The target is a protein from a Clostridiales bacterium, containing the C-terminal domain of the sporulation initiation factor Spo0A. Its site is a largely helical surface bordered by the two ends of the chain, and the binder is a 76-residue miniprotein.

Target sequence: MHMRNSYATAVSLGGNTSKCGYSYLASSGEIIVGLGYFPRNELNEKVYKPVAAIYRTKPHLVAREIARAVEEIWEHGDRERLRDVLGHKIIDKPTPAEVMQALANYIAEGERVIM

Starting binder: MSIFSPETYRKMAEKAEKLIEEARSNGTSLEDVIKEVRKALSEAEEKIKSGENTEEAILEYRMLLYQLIILMLLIN

In silico complex, binder last:
């Protein structure tokens, strides 16, 4: 029903949302929705490079800052909100890939499943 | 991007091409156009972060993000 915004969703996960990894995480979700599939073995080419171009930075820094944002969400964020976005019970800290894929599925709800 | 209709994507691409043409005719560098769109995106992000989570603010963020993606595709 409601349009889901990737940046609003990312910051709703809590923690220190001033970290640039939140912006990178949000844009990664939008890019993955646009691809229509999760590029598991192509993350650098299909996600990190485009995000790096958007924010005028390097792909390896994008990957690092996304990982730091996921760590921040886990340590200081809203675990219940994270569960909502992931769509399942949380047993262990999710990987950056799992969070990016879940974010993409969350914002694409009602259209397609990102596999 | 399946969130927008094909017509909406076409309009975004048309706007991006227009920005490039206007920059060329005005002598403005394409880098400066991209820099201005990046600045607008950053401002839209700050609005959302500060609690201005209106539908208008959220839509603006999405439109600017897609604008940048399309601009980057067009210059490649």
């Amino acid at each position: 029903m409601h349009m889901r915004n990737s940046y609003a969703t990312a910051v709703s996960l809590g923690g220190n949302t001033s970290k640039c990894g939140y912006s990178y995480l949000a844009s990664s979700g939008e890019i993955i929705v646009g691809l229509g599939y999760f590029p598991r073995n192509e993350l650098n080419e299909k996600v990190y490079k485009p995000v790096a171009a958007i924010y005028r930075t390097k792909p390896h820094l994008v990957a690092r800052e996304i990982a730091r944002a996921v760590e921040e969400i886990w340590e200081h964020g809203d675990r219940e909100r994270l569960r909502d976005v992931l769509g399942h019970k949380i047993i262990d800290k999710p990987t950056p890939a799992e969070v990016m894929q879940a974010l993409a599925n969350y914002i694409a709800e009602g259209e397609r499943v990102i596999m | 991007m399946s969130i927008f209709s094909p017509e909406t994507y076409r309009k975004m691409a048309e706007k991006a091409e227009k920005l490039i043409e206007e920059a060329r005719s005005n002598g403005t560098s394409l880098e400066d156009v991209i820099k201005e769109v990046r600045k607008a995106l950053s401002e839209a992000e700050e609005k959302i972060k500060s609690g201005e989570n209106t539908e208008e603010a959220i839509l603006e963020y999405r439109m600017l993000l897609y604008q940048l993606i399309i601009l980057m595709l067009l210059i490649n």

All the structures here are computed models, and the binding outcomes are predictions drawn from them, not measurements. Each variant is built on the best design so far, the incumbent, and compared with it. Edits always refer to the binder.

The first variant carries S2Y and L41S. Binder S2 grazes target V33 and E111, while L41, on helix 2, rests against target Y55. Per the model, the pair probably lowers affinity sharply. No reliable pose emerges, so there are no new contacts to read. Serine may leave a hydrophobic patch uncovered, though the tyrosine could also be responsible.

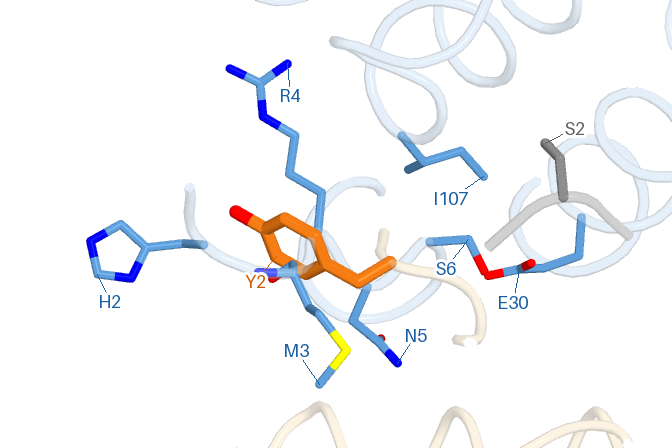
S2Y overlaid on the incumbent's pose near target M3, R4 and E30, with the old side chain gray, the new one orange and target residues blue. Here and below, any dashes link polar atoms that lie close in one sampled model; a bond that most other predictions lack is treated as absent in the text.

Consider R38M with E45L, both on helix 2. Binder R38 hydrogen-bonds to the backbone of target A53 and I54, and E45 to target S23 and Y55. Predicted affinity is much lower than the incumbent's, and the model cannot settle on a placement. Neither greasy replacement can make those side-chain hydrogen bonds, which is a plausible cause.

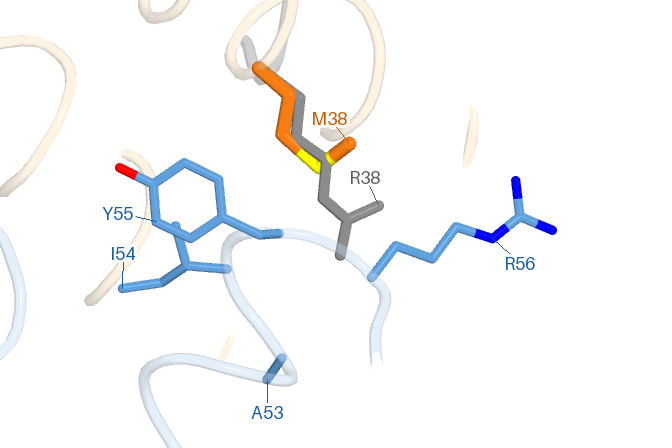
R38M overlaid on the incumbent's pose beside target A53, I54, Y55 and R56.

Next come E45Q and Y61F. Besides its hydrogen bonds, binder E45 leans on target Y7, and Y61, on helix 3, lies against target N5 and Y7. With these edits introduced, modelled affinity falls steeply. The docking is again uncertain. Little changes beyond a charge and a hydroxyl, so at least one of those seems to matter.

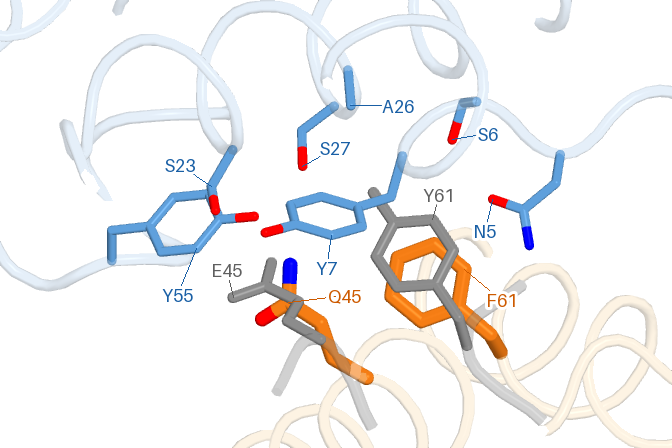
E45Q and Y61F among target N5, Y7, S23 and Y55.

I48K and L59F alter two hydrophobic contacts: binder I48 with target Y7 and A8, and binder L59 with target M3. The model flags a large possible loss of affinity, and offers no trustworthy complex. A charge against the Y7 ring or a rigid ring beside M3 might each fit poorly.

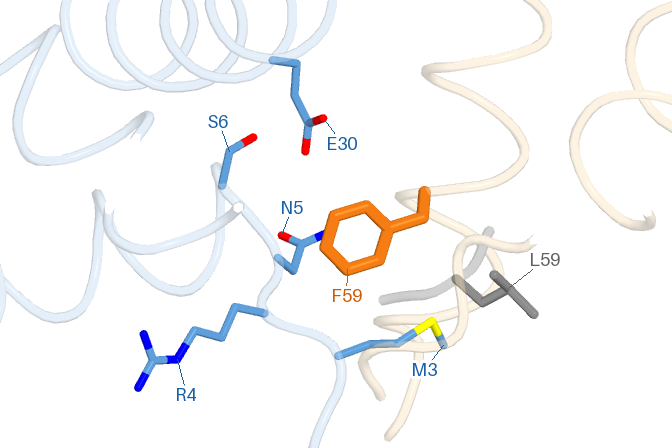
L59F overlaid on the incumbent's pose near target M3, R4 and N5.

S2R is paired with I69Y. Binder S2 has only its glancing contacts, and I69, on helix 3, touches target I54. The pair probably boosts affinity greatly, according to the model, and becomes the incumbent. Y69 spreads across target I31, P50 and I54, whereas R2 merely brushes target M3. A broad ring covering more hydrophobic surface is the likelier explanation, although neither edit is tested alone.

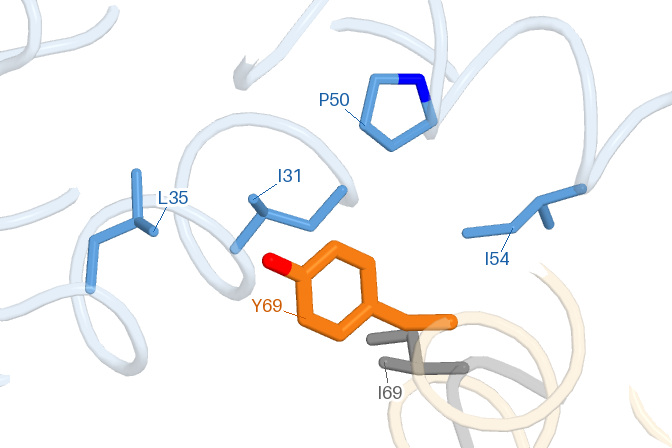
I69Y against target I31, L35, P50 and I54.

Take R38K with Y69F. Binder R38 still holds the backbone of target A53 and I54, and Y69 covers the patch just described. Predicted affinity drops far below the incumbent's, with no convincing pose. Lysine keeps the charge but lacks arginine's spread of hydrogen-bond donors, and phenylalanine keeps the ring without the hydroxyl. Either difference could count.

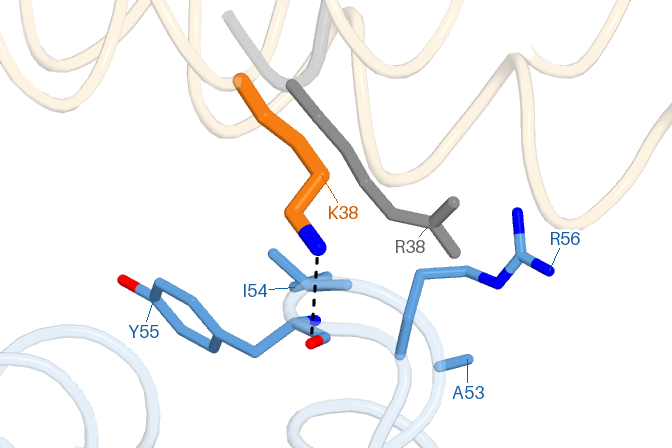
R38K beside target A53, I54, Y55 and R56.

R38W and E45A replace the arginine on that same backbone and the glutamate bonded to target Y55. With both in place, computed affinity falls heavily, and the binder's position is unresolved. As with R38M and E45L, the loss of polar anchors on helix 2 is a reasonable suspect.

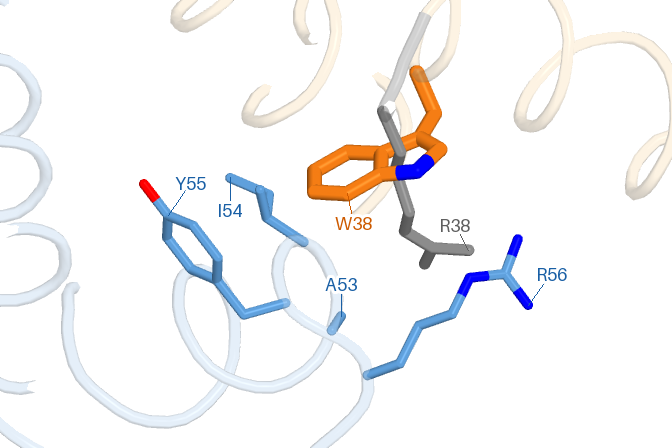
R38W beside target A53, I54, Y55 and R56.

The next variant combines F4Y and R62S. Binder F4 has no lasting target contact, while R62, on helix 3, forms a salt bridge with target E30. The prediction flags a large possible affinity loss. Y4 now hydrogen-bonds to target E30 and the R4 backbone, and packs against target V33 and I107. S62 also hydrogen-bonds to E30, but the salt bridge is gone, as is binder Y66's hold on that residue. The new contacts apparently do not compensate.

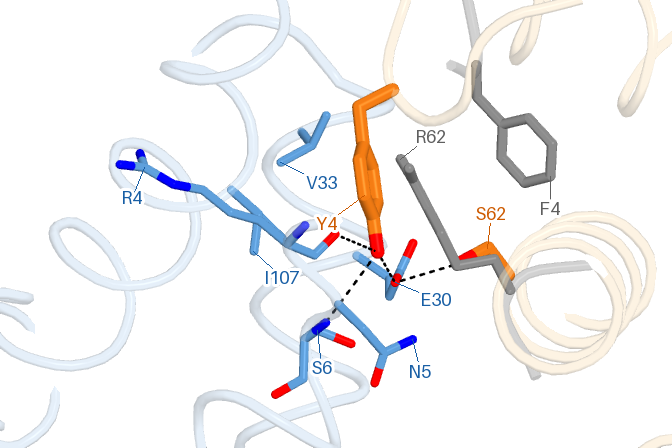
F4Y and R62S around target R4, E30, V33 and I107.

M1I and R2K change the binder's tip, where both residues only skim target M3. Per the model, they probably weaken binding a great deal. Neither replacement keeps a steady contact, and binder Y61 and Y69 lose target N5 and I31, respectively. Such modest changes do not really explain the size of the effect.

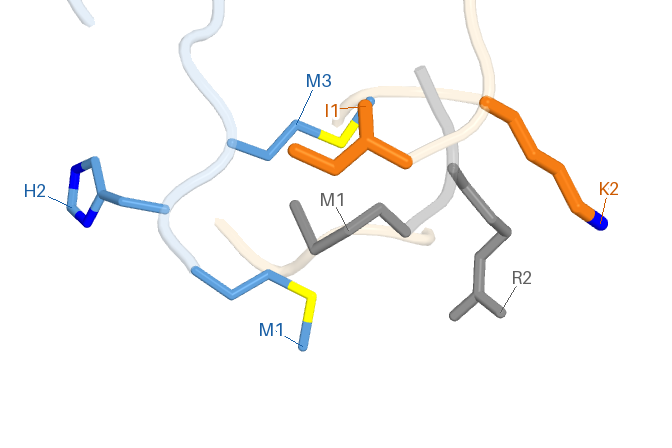
M1I and R2K near target M1, H2 and M3.

Consider T8E with E55D. Binder T8, on helix 1, has no steady contact, and E55, on helix 3, lies against target M3. Predicted affinity is raised substantially, making this the incumbent. E8 stays off the target, but D55 adds a hydrogen bond to the M3 backbone. The binder's N-terminal loop also gains contacts with target A108 and R112, while some packing on target Y7 and Y55 goes. The shorter acid may suit the backbone better, though an indirect contribution from E8 remains possible.

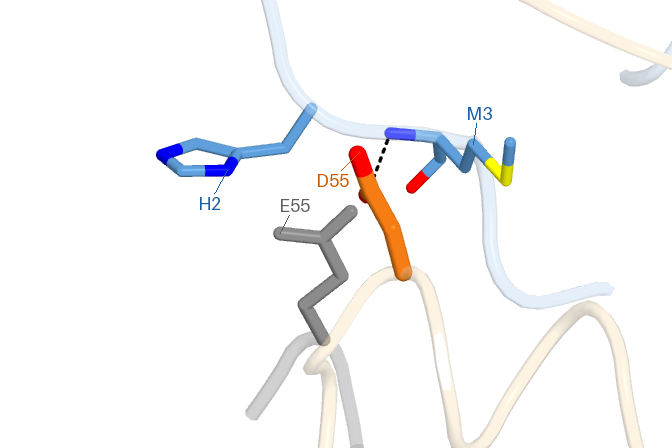
E55D beside target H2 and M3.

Then come I3V and L59R. Binder I3 nestles among target V33, A108, E111 and R112, and L59 touches target M3. With these edits, modelled affinity holds about steady, and the incumbent stays. V3 retains only A108 and E111, while R59 still packs against M3, presumably through its aliphatic stem. Either both edits are tolerated or their effects cancel.

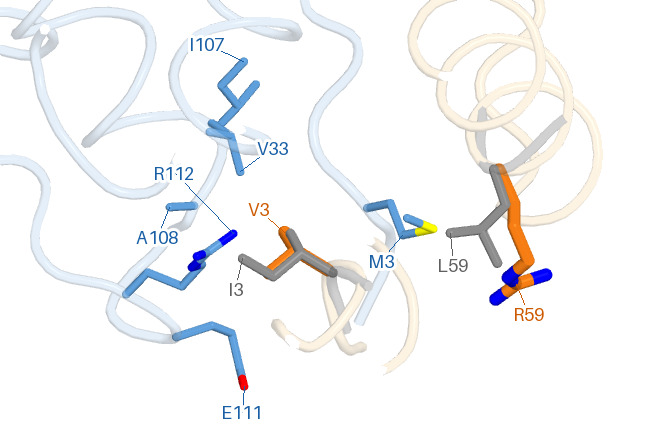
I3V and L59R with target M3, V33, A108, E111 and R112.

L59R returns, now with L41F. Binder L41 by this point scarcely reaches target I54, and L59 sits on target M3. The model flags a possible affinity gain, a plain one, and both edits are carried forward. F41 packs against target I54 and Y55, R59 keeps M3, and binder I48 picks up target N5 and Y7. Since L59R brought no net gain alongside I3V, the larger ring bridging a gap at 41 is the probable source.

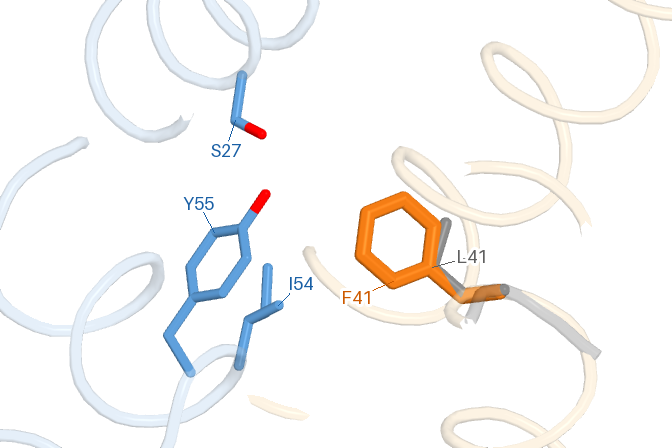
L41F near target S27, I54 and Y55.

Y61F and R62Y alter neighbours that both lie on target E30, with R62 supplying the salt bridge and a hydrogen bond to the target R4 backbone. The model says affinity probably falls a long way. Y62 keeps the backbone bond and adds target M3 and S6, but cannot pair with the acid's charge. F61 only grazes target S6, and binder R2 loses its grip on target E109 and E111. Extra packing seems a poor trade for those charged contacts.

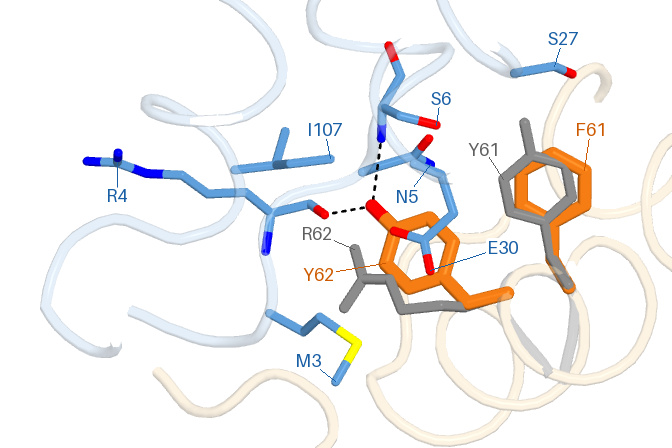
R62Y and Y61F among target M3, R4, S6 and E30.

Now take E45R with Y69E. Binder E45 hydrogen-bonds to target Y55, while Y69 covers target I31, L35, K46 and P50 and bonds to the K46 backbone. Relative to the incumbent, expected affinity is greatly reduced. R45 touches Y55 without the hydrogen bond, and E69 keeps only I31 and P50. Losing the acceptor at 45 and putting a carboxylate on a hydrophobic patch are both plausible costs.

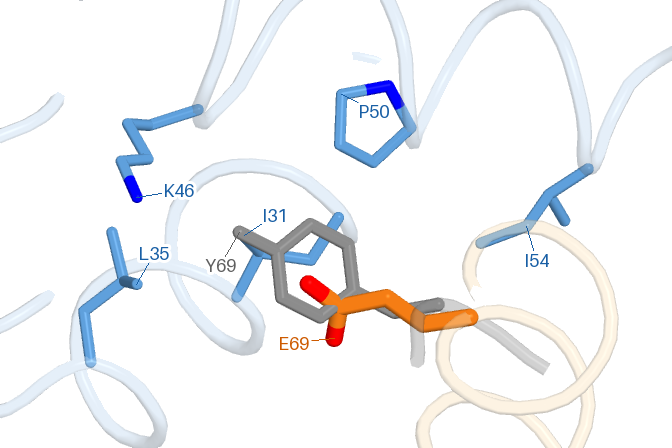
Y69E against target I31, L35, K46 and P50.

Y61W and R62K revisit the binder pair that packs on target E30 and salt-bridges to it. With them introduced, predicted affinity falls, plainly but not drastically. W61 still lies on E30, and K62 preserves both the salt bridge and the bond to the target R4 backbone. Retained charge may be why this fares better than the variants with serine or tyrosine at 62. The remaining loss is harder to place, though binder I3, Y9 and I48 shed contacts.

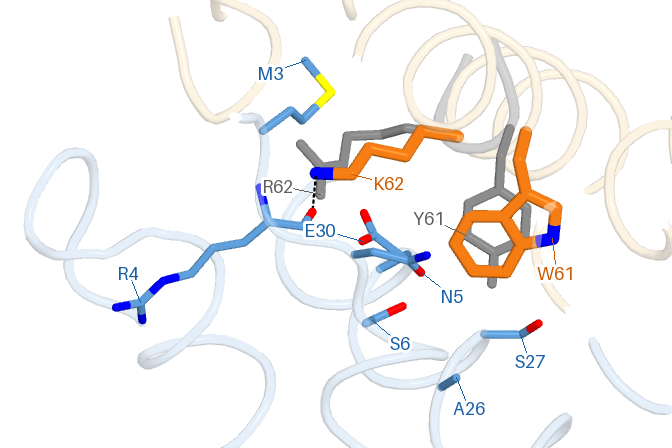
R62K and Y61W around target M3, R4, S27 and E30.

I3L comes with I48Q. Binder I3 sits among target V33, A108, E111 and R112, and I48 rests on target N5 and Y7. The flag here is for a large possible loss in modelled affinity, with no dependable pose. Both polar replacements at 48 accompany steep drops, suggesting that Y7 prefers a hydrophobic partner, but leucine's different branching at 3 could also contribute.

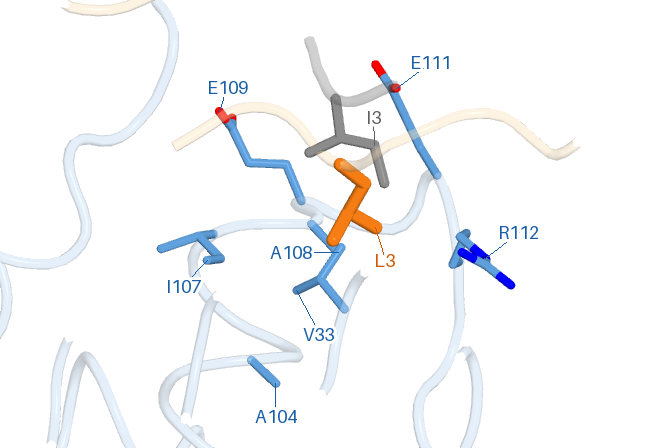
I3L overlaid on the incumbent's pose near target V33, A108, E111 and R112.

K49R is combined with Y66D. Binder K49 lies on target Y7 and hydrogen-bonds to target S23, while Y66 packs on target G34 and bonds to its backbone. Per the model, the pair probably lowers affinity severely. R49 keeps Y7 but loses S23, D66 makes no steady contact, and binder R2 lets go of target E109 and E111. Aspartate is probably too short to cover the surface that glycine leaves open, and it may be repelled by target E30.

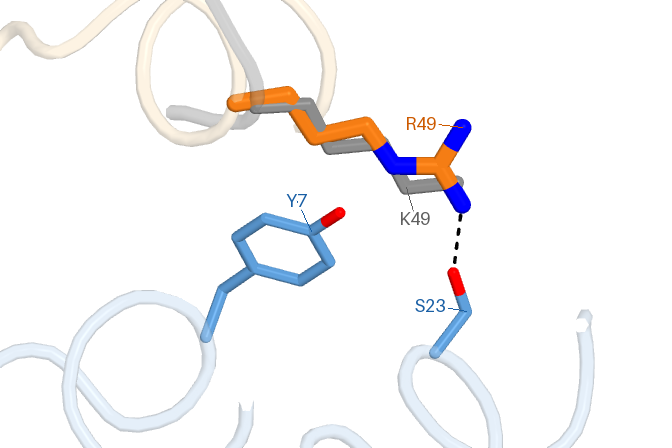
K49R beside target Y7 and S23.

The best design overall is the incumbent established by L41F and L59R, which also carries S2R, T8E, E55D and I69Y. Its interface is modelled with confidence, and its predicted binding is far stronger than that of the starting binder.

Final binder: MRIFSPEEYRKMAEKAEKLIEEARSNGTSLEDVIKEVRKAFSEAEEKIKSGENTDEAIREYRMLLYQLYILMLLIN

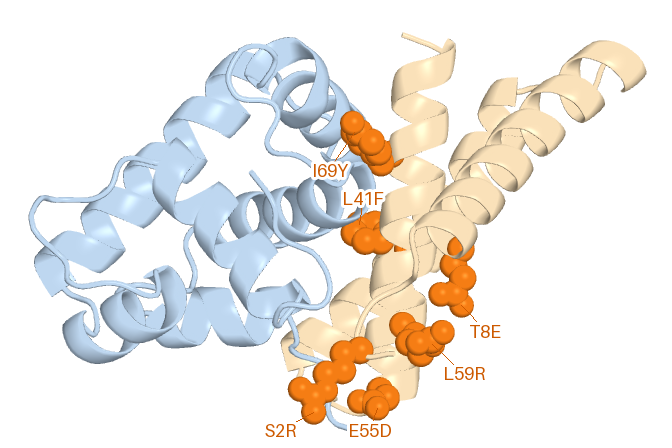
The final complex, with the target pale blue, the binder pale orange and the side chains that differ from the start as orange spheres.

The predictions favor a binder that covers this target's hydrophobic patches with rings and secures their edges with specific polar contacts. Because the edits came in pairs, each preference is an inference. The favored rings are tyrosine at binder 69 over target I31, L35 and P50, phenylalanine at 41 against target I54 and Y55, and tyrosines at 61 and 66 on target E30 and G34. Isoleucine suits binder 48, beside target Y7.

For polar contacts, the models favor arginine at binder 38 for the target A53 and I54 backbone, glutamate at 45 for target Y55, and arginine at 62 for target E30. Lysine at 49 reaches target S23, and aspartate at 55 reaches the target M3 backbone. In the binder's N-terminal loop, arginine at 2 pairs with target E109, and isoleucine or valine at 3 meets target A108. Position 59 appears to accept leucine or arginine.

What they disfavor is removing the charge at 62, replacing the anchors at 38 and 45, or putting polar side chains in place of the hydrophobic ones at 41, 48, 66 and 69. Even conservative swaps at the anchors come with predicted losses, and added contacts are no guarantee of a gain.